# Fitting a nanobody to a mixed surface on deoxyribose-phosphate aldolase

This site on deoxyribose-phosphate aldolase from Corynebacterium poses a problem of mixed chemistry. Valines, an isoleucine and a tryptophan offer nonpolar surface, but they lie among glutamates, an arginine and exposed backbone. A binder has to cover the greasy parts without stripping water from polar groups that then find no partner.

The target sequence is: MLKESQLPVIVVSVAGYPTGRHHTLIKASEARLAVQSGAEEIWVSVDDTITDSNTHLSEFITIREACPDPIELGLIAPADANAEPSAQSAVQAASLAAFQRIVSTPGAPAFEEAASPLEIVEVDL

The starting nanobody is: QLQLVESGGGLVQAGGSMRLSCAASRNLNNYQVGWHRQAPGKQRELVAKILLTRTAYADSVKGRFTISRDNTKNTVYLQMNSLKVEDTAVYYCAATNVLTQEEYWGQGTQVTVSS

Predicted starting complex, target first:
């Protein structure tokens, strides 16, 4: 039996990390299980070869539905400098799908000029 | 790879205040950082944790302790007010990378509360 006196879980969990190439339903299931385990925020990786914003949006809506309010979502931006079109399309889709932030790693393409309203959180992997 | 260094411990009178610092060798934005304490003869316990802007506290310290961070200094703080003799312990800073699940610990700093 688990101890019941643990601190409330403050968990950012990931979906699709590190490759981002999991099928959308796998990412959504991974996110849903994390939420059921107490996660309050999910960081989602994407396939950096996809540049179509509608494809990203469809995926993000599916994940959004698996993680209803008050769960926050973050986009782990593609880190390859050559993935700028994918990063820009993913940031646009994340904004439309009501994500809360972009997680930016060293070497990520420039996407500040894409007029994203989302908070950018720089991390150092 | 991630190095954590605690400071700020020492001797303090009951009812007093003290601030502990946990300085990190890199930014902590993808880390859940916790303060743990271990009193002599007792098990180590988590007293407070922070991830981004989210905080949580053990019942024994709620209302007296505040965890916070300063991203410009890569530092997490534990402000301890209304200290009790029961708060006497070695306090450790620990960080868990939320992406990789790797865990890192500092060396600990002694806090002694005298009556």
């Amino acid at each position: 039996m688990l101890k019941e006196s643990q601190l409330p879980v403050i968990v950012v969990s990931v979906a699709g990390y590190p490759t981002g190439r999991h099928h959308t339903l796998i990412k959504a299931s991974e996110a849903r299980l994390a939420v059921q385990s107490g996660a309050e925020e999910i960081w989602v990786s994407v396939d950096d070869t996809i540049t179509d914003s509608n494809t990203h949006l469809s995926e993000f809506i599916t994940i959004r539905e698996a993680c209803p309010d008050p769960i926050e979502l973050g986009l782990i931006a593609p880190a390859d400098a050559n993935a700028e079109p994918s990063a820009q399309s993913a940031v646009q889709a994340a904004s439309l799908a009501a994500f809360q932030r972009i997680v930016s790693t060293p070497g990520a393409p420039a996407f500040e000029e894409a007029a994203s309203p989302l908070e950018i959180v720089e991390v150092d992997l | 790879q991630l190095q954590l260094v605690e400071s700020g411990g020492g001797l303090v009178q009951a009812g007093g205040s003290m601030r502990l610092s946990c300085a990190a060798s890199r930014n902590l934005n993808n880390y859940q950082v916790g303060w743990h304490r271990q009193a002599p003869g007792k098990q180590r316990e988590l007293v407070a944790k922070i991830l981004l802007t989210r905080t949580a506290y053990a019942d024994s310290v709620k209302g007296r302790f505040t965890i916070s961070r300063d991203n410009t200094k890569n530092t997490v703080y534990l402000q301890m007010n209304s200290l009790k003799v029961e708060d006497t312990a070695v306090y450790y800073c620990a960080a868990t990378n939320v992406l990789t699940q790797e865990e890192y610990w500092g060396q600990g700093t002694q806090v002694t509360v005298s009556s």

All structures and binding outcomes described here are computed predictions, not measurements.

In the starting model, the binder's first recognition loop, CDR1, places Asn27, Asn29 and Asn30 along target residues Val121 to Val123. In CDR2, Lys49, Leu51 and Ala56 meet the target stretch from Leu7 to Val12, while Arg54 forms salt bridges with target Glu40, Glu41 and Glu72. CDR3 sets Val98 and Leu99 against target Trp43.

Each trial alters the parent, meaning the best design so far, and is compared with it. Changes arrive in groups, so an outcome belongs to the whole group.

## CDR1 and CDR2 around target Ile10

Trial 1 makes N29Y and L51I, and the variant ranks far worse than the parent. Binder Asn29 rests against target Val121 and hydrogen-bonds to the backbone of Glu122, while binder Leu51 covers target Ile10 and Val12. The variant cannot be placed reliably, so its contacts are unknown. Plausibly, tyrosine is too long to reproduce the backbone bond of a short amide.

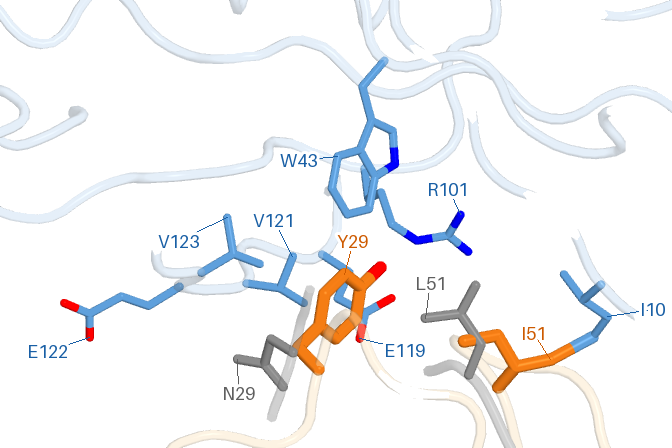
N29Y and L51I near target Ile10, Val121 and Glu122, with old side chains in gray, new ones in orange and target residues in blue. Throughout, dashed lines are the polar contacts of just the one model drawn; the text counts only contacts that most of the models share.

Trial 2 pairs L51N with T55A in CDR2 and also ranks far lower. Asparagine puts a polar group where leucine meets target Ile10 and Val12, and alanine trims a threonine that only grazes Ile10. No dependable model of the complex emerges. Burying an unpartnered amide against hydrocarbon is one possible cost.

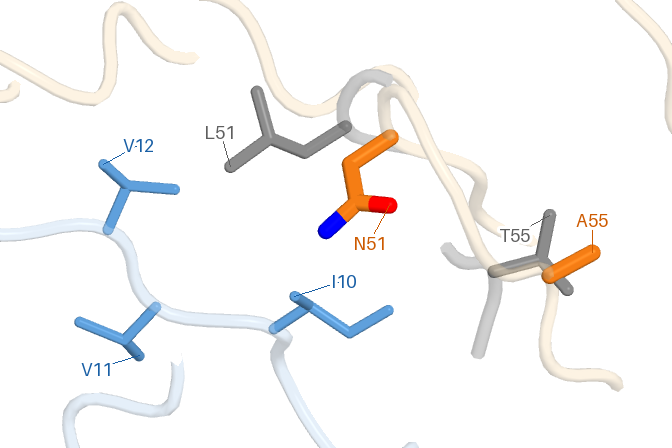
L51N and T55A beside target Ile10, Val11 and Val12.

With Q32D and T53S, trial 3 ranks better and becomes the parent. Binder Gln32 in CDR1 brushes target Ile10 and Val11, and the shorter aspartate brushes only Ile10. Neither threonine nor serine at binder position 53 holds a steady contact, and binder Lys49 loses its packing against target Val9. These contacts do not explain the gain.

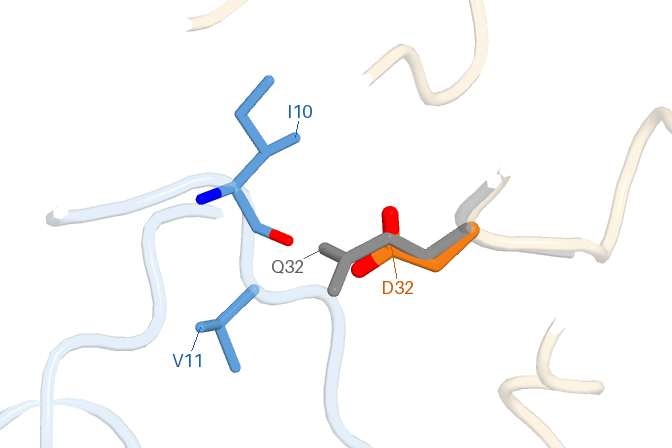
Q32D next to target Ile10 and Val11.

## The surface from target Trp43 to Ile10

Trial 4 introduces N30I and A56S, and the result ranks far worse. In the parent, Asn30 lies against target Trp43 and Val123, and Ala56 against target Ile10. Isoleucine might seem suited to those nonpolar neighbours, yet the variant has no trustworthy placement. Its branched side chain may crowd the loop, or the serine hydroxyl may sit poorly on Ile10.

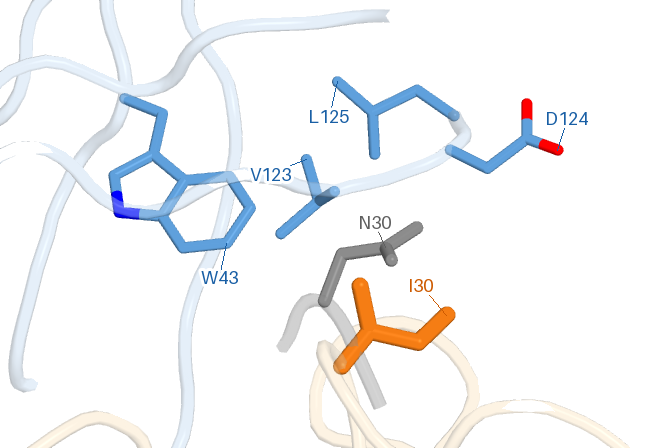
N30I among target Trp43, Val123, Asp124 and Leu125.

D32G and L99H, in trial 5, rank far lower. Binder Leu99 in CDR3 nestles among target Tyr17, Trp43 and Leu125, a hydrophobic setting that probably suits polar histidine less well. Glycine removes the light touch of binder Asp32 on target Ile10 and may loosen CDR1. Both ideas are inferences, since the variant's position is uncertain.

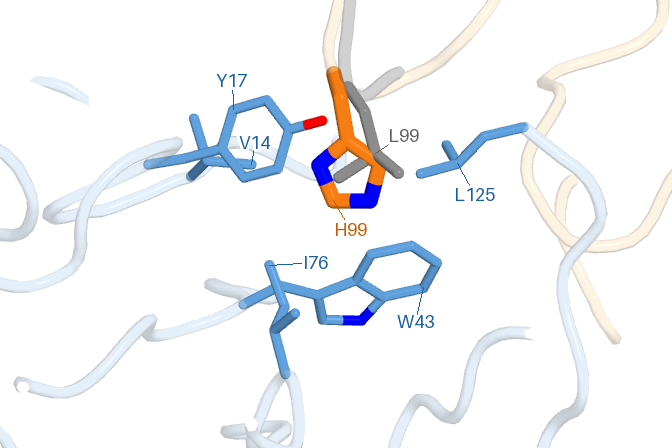
L99H, laid onto the parent's pose, with target Tyr17, Trp43 and Leu125.

Trial 6 combines D32E with S53T and ranks worse. Glutamate skims target Ile10 just as aspartate does, and the restored threonine finds no steady partner. The visible losses lie elsewhere: binder Leu51 no longer packs against target Ile10, nor binder Leu52 against target Arg101. Even conservative substitutions can apparently disturb the fit of other residues.

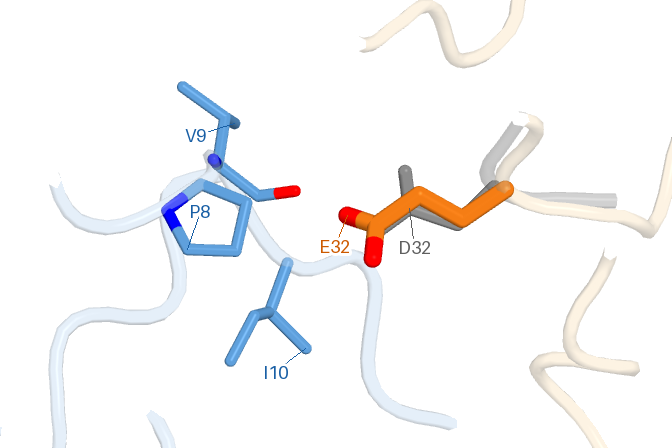
D32E alongside target Pro8, Val9 and Ile10.

Trial 7 installs phenylalanines through N30F and L99F, and it ranks far worse. Both of the parent's side chains touch target Trp43, with Asn30 also reaching target Val123 and Leu99 reaching target Tyr17 and Leu125. Aromatic rings can stack well on tryptophan, but they need room. The prediction settles on no clear complex, and crowding is a reasonable guess.

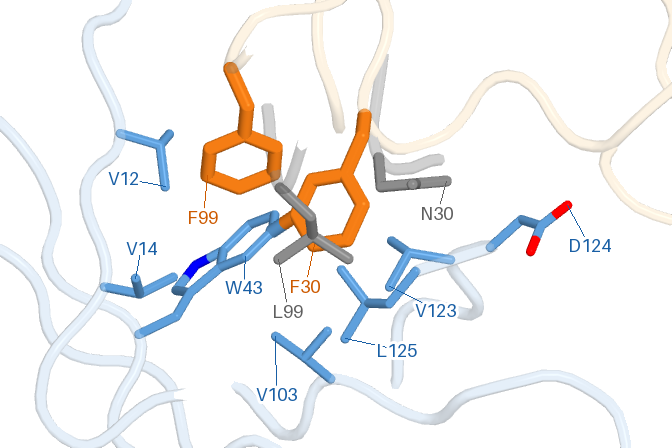
N30F and L99F around target Trp43, Val123 and Leu125.

## CDR2 at the charged patch, with its CDR1 neighbours

The changes in trial 8 are N27F, L52I and Y57M, which together rank far lower. Binder Asn27 sits loosely by target Glu122 to Asp124, and binder Tyr57 just reaches target Leu7. The firmer contact is that of binder Leu52 with target Arg101 and Val121. Isoleucine branches closer to the backbone and may fit there differently, but without a reliable structure the cause stays open.

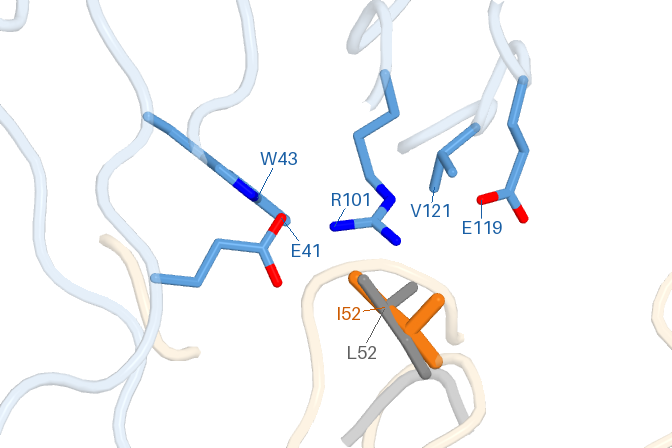
L52I facing target Arg101, Glu119 and Val121.

Trial 9 brings N30M, L52D and R54V, and ranks far worse. The parent's Arg54 lies against target Ile10 and forms salt bridges with Glu41 and Glu72, which valine cannot do. Aspartate puts a charge beside target Val121, and methionine adds length near target Trp43. Any of these could account for the lack of a well-defined complex.

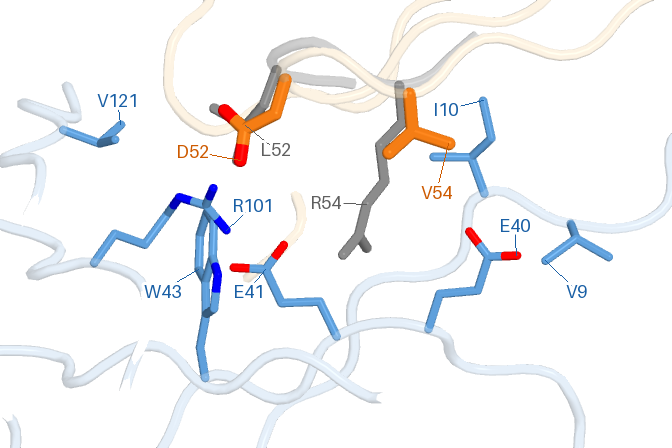
R54V and L52D, laid onto the parent's pose, near target Glu40, Glu41, Arg101 and Val121.

In trial 10, N27D and R54K leave the design ranking far lower, again without a credible binding geometry. Lysine keeps the positive charge but lacks the broad, flat hydrogen-bonding group that arginine presents to target Glu41 and Glu72. The new aspartate may also be repelled by target Glu122 and Asp124, which binder Asn27 lightly touches.

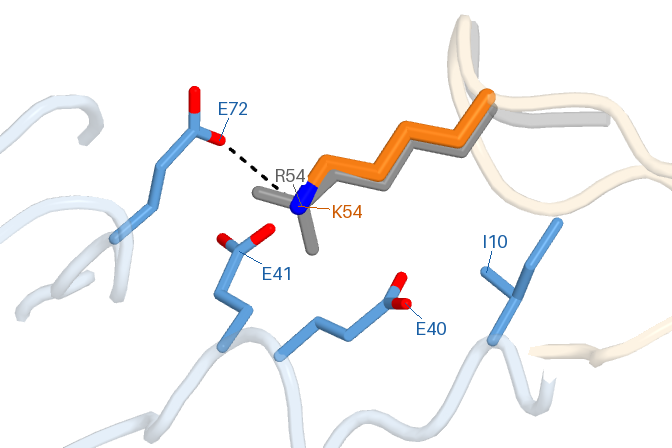
R54K with target Ile10, Glu40, Glu41 and Glu72.

Trial 11 brings N30A, L51G and L52Y; it ranks higher, and all three are carried forward. Binder Tyr52 keeps leucine's contacts with target Arg101 and Val121 and extends to Glu119, with which it forms a hydrogen bond. Binder Ala30 retains target Val123 but gives up Trp43, and binder Gly51 only skims target Val11 and Val12.

Unchanged residues respond too. Binder Asp32 now lies against target Val11 and hydrogen-bonds to the backbone of Val11 and Val12, while binder Arg54 loses target Ile10 and Glu41. One reading is that the smaller side chains let the target backbone come within reach of the aspartate, although no variant separates this from the tyrosine's contribution.

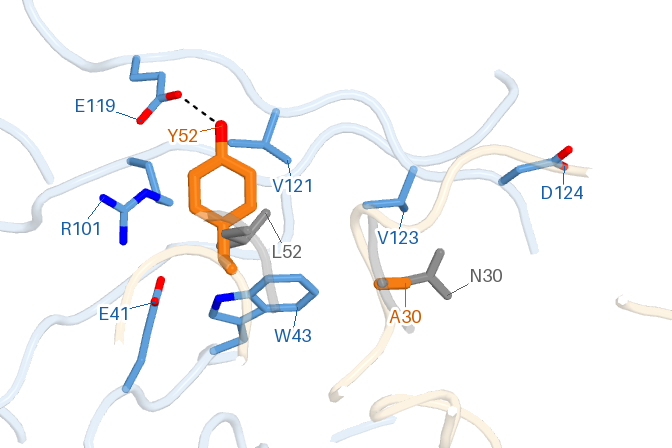
L52Y and N30A near target Trp43, Arg101, Glu119 and Val123.

Trial 12, carrying N29F, Y52T and S53K, ranks far worse than this new parent. Each replaced residue makes a hydrogen bond: Asn29 to the backbone of target Glu122, Tyr52 to target Glu119, and Ser53 now to target Glu72. The variant's contacts cannot be assigned. Phenylalanine has no polar side-chain group, threonine probably lacks the reach, and lysine may be too long for serine's place despite its complementary charge.

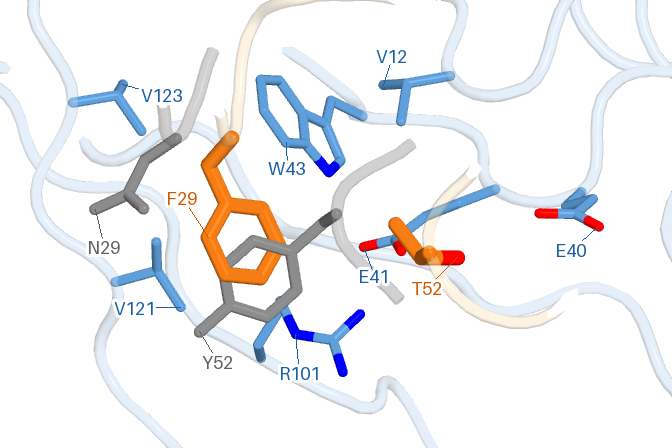
Y52T and N29F with target Trp43, Arg101, Val121 and Val123.

A30N, D32E and Y52L make up trial 13, which ranks far lower. Binder Asn30 regains target Trp43 and bonds to the backbone of Asp124. However, binder Glu32 loses the backbone bond to target Val11 and the packing against Val12, and binder Leu52 meets target Trp43 instead of Arg101, Glu119 and Val121. The bonds from binder Ser53 to target Glu72 and from binder Arg54 to the backbone of target Pro70 also disappear. The added contact around the tryptophan does not seem to repay these losses.

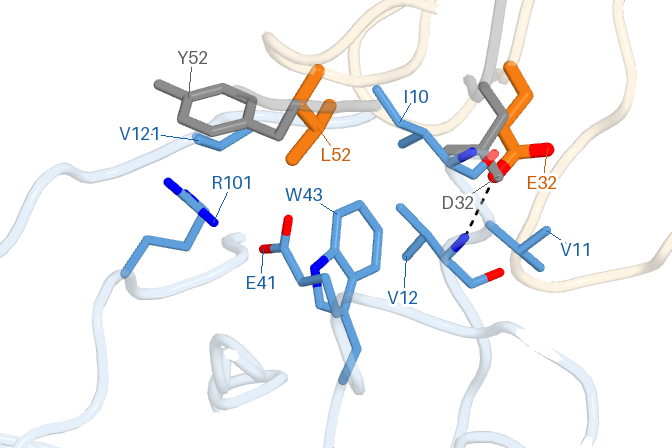
Y52L and D32E near target Val11, Val12, Trp43 and Arg101.

## Target Val9 to Val12 and the adjoining glutamates

Trial 14 makes A56G and E102D, ranks better and supplies the next parent. Binder Ala56 has only a glancing contact with target Val9, and glycine has no steady one. Position 102 in CDR3 holds no lasting contact with either acid in place. Elsewhere, binder Asp32 gains packing against target Val9, and binder Lys49 moves its hydrogen bond from the backbone of target Val9 to that of Ile10. The benefit appears indirect, perhaps a closer seating of this target segment.

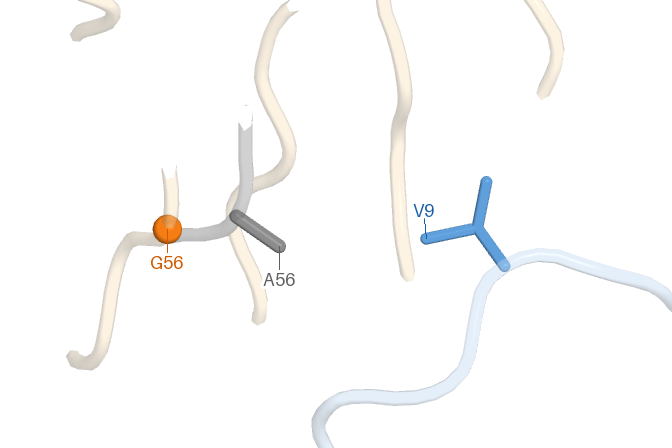
A56G beside target Val9.

With V33L and R54M, trial 15 ranks far worse. Binder position 33 in CDR1 grazes target Val9 before and after. Methionine still lies against target Glu40 and Glu72, but it loses arginine's salt bridges to them and its bond to the Pro70 backbone. Binder Lys49 picks up a salt bridge with target Glu40, while framework Leu46 loses target Val9. The likely lesson is that covering carboxylates is a poor substitute for pairing with them.

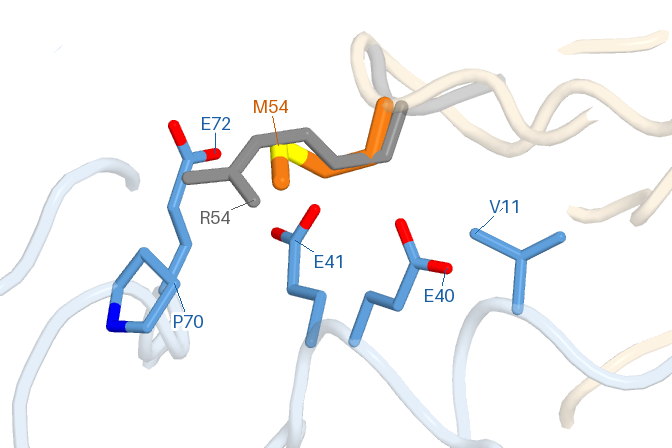
R54M among target Glu40, Pro70 and Glu72.

Trial 16 applies D32E and G34V in CDR1, and the pair ranks far lower. Glutamate keeps the backbone bonds to target Val11 and Val12 but no longer packs against Val9 or Val12. Binder Val34 lacks even glycine's faint contact with target Val9. Binder Lys49 loses target Ile10 and Val11, and binder Leu46 trades target Val9 for Leu7, although binder Asn27 gains a backbone bond to target Glu122. The extra bulk may displace the segment even while some hydrogen bonds survive.

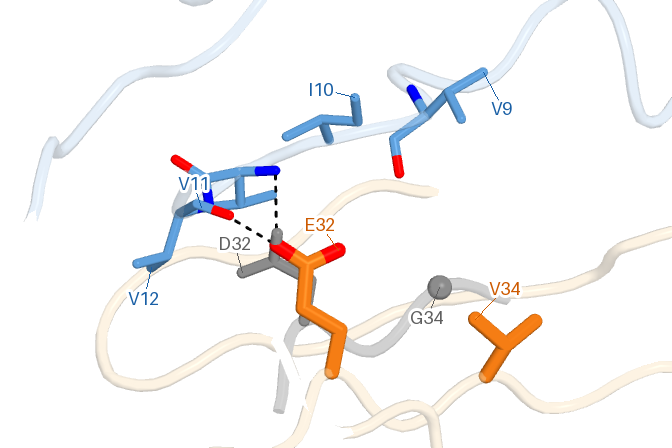
D32E and G34V along target Val9, Ile10, Val11 and Val12.

N27R, Y52S and R54L come together in trial 17 and rank far worse. Serine is probably too small to span target Arg101, Glu119 and Val121 as tyrosine does, and leucine offers no charge to target Glu40 and Glu72. Arginine might complement target Glu122 and Asp124, which binder Asn27 brushes, but the modelled arrangement is too uncertain to tell.

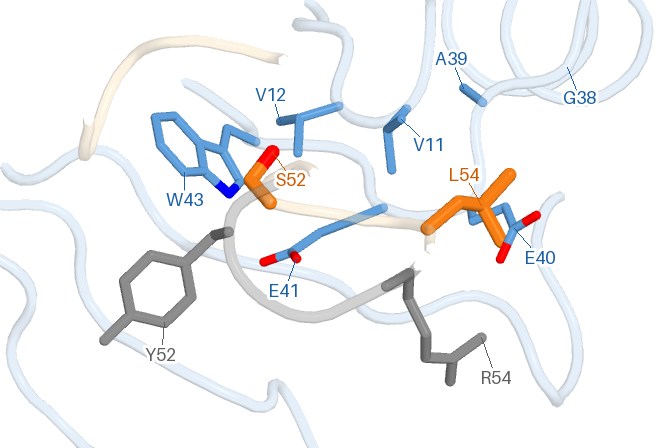
Y52S and R54L, laid onto the parent's pose, near target Glu40, Glu41 and Trp43.

Trial 18 restores two starting residues with D32Q and Y52L, and it ranks far lower. The binder shifts on the target. Its Gln32 bonds to the backbone of target Ile10 and Val11 instead of Val11 and Val12, and its Leu52 touches target Trp43 and Arg101, leaving Glu119 and Val121. Binder Asn29 and Leu99 gain some packing, but Leu46 and Lys49 lose contacts along target Val9 to Val11. This suggests that aspartate and tyrosine jointly help set the parent's alignment.

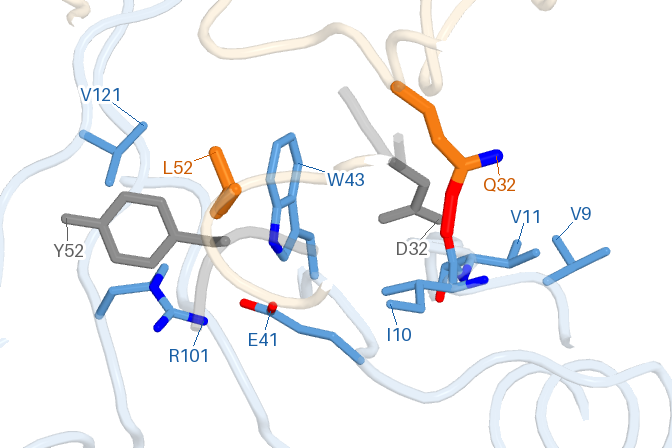
Y52L and D32Q with target Ile10, Val11, Trp43 and Arg101.

In trial 19, the combination of R26S, D32I and R54Y ranks far worse. Serine in CDR1 gives up arginine's bond to the backbone of target Leu125 and merely brushes Asp124. Binder Ile32 and Tyr54 both rest on target Val11, without the hydrogen bonds and salt bridges of the residues they replace. Binder Leu46 and Lys49 also lose target Val9. New contacts, such as binder Asn27 with target Asp124 and binder Ala30 with target Trp43, apparently cannot replace that polar network.

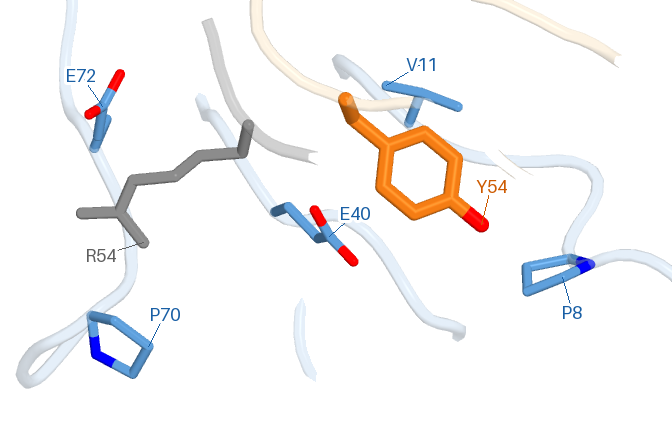
R54Y near target Val11, Glu40, Pro70 and Glu72.

## The interface as a whole

The best design is the one from trial 14, which ranks far better than the start and has a confidently predicted interface. It carries N30A, Q32D, L51G, L52Y, T53S, A56G and E102D.

Its sequence is: QLQLVESGGGLVQAGGSMRLSCAASRNLNAYDVGWHRQAPGKQRELVAKIGYSRTGYADSVKGRFTISRDNTKNTVYLQMNSLKVEDTAVYYCAATNVLTQDEYWGQGTQVTVSS

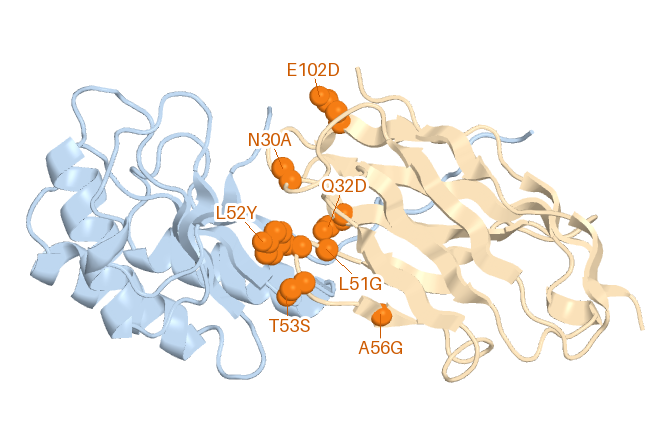
The whole final complex, with the target in pale blue, the binder in pale orange and the side chains that differ from the start as orange spheres.

No change is tested alone, so the preferences of this target are inferred from recurring patterns. The predictions favor polar groups of the right length: a short aspartate at binder position 32 for the backbone of target Val11 and Val12, and asparagine at 29 for the backbone of target Glu122. In CDR2 they favor tyrosine at 52 to cover target Arg101 and Val121 while bonding to Glu119, serine at 53 for target Glu72, and arginine at 54 to pair with target Glu40 and Glu72.

Around these, small residues at binder positions 30, 51 and 56 accompany the higher rankings. Binder Leu46 and Lys49 hold the target segment around Val9, while aliphatic Val98 and Leu99 cover target Val12, Trp43, Tyr17 and Leu125.

The predictions disfavor designs that lengthen or neutralize binder Asp32, replace Arg54 even with lysine, or shrink Tyr52, as well as those with rings at 29 or 99 or bulky side chains at 30. For predicted binding, this target rewards a close approach with well-paired polar groups more than added hydrophobic bulk.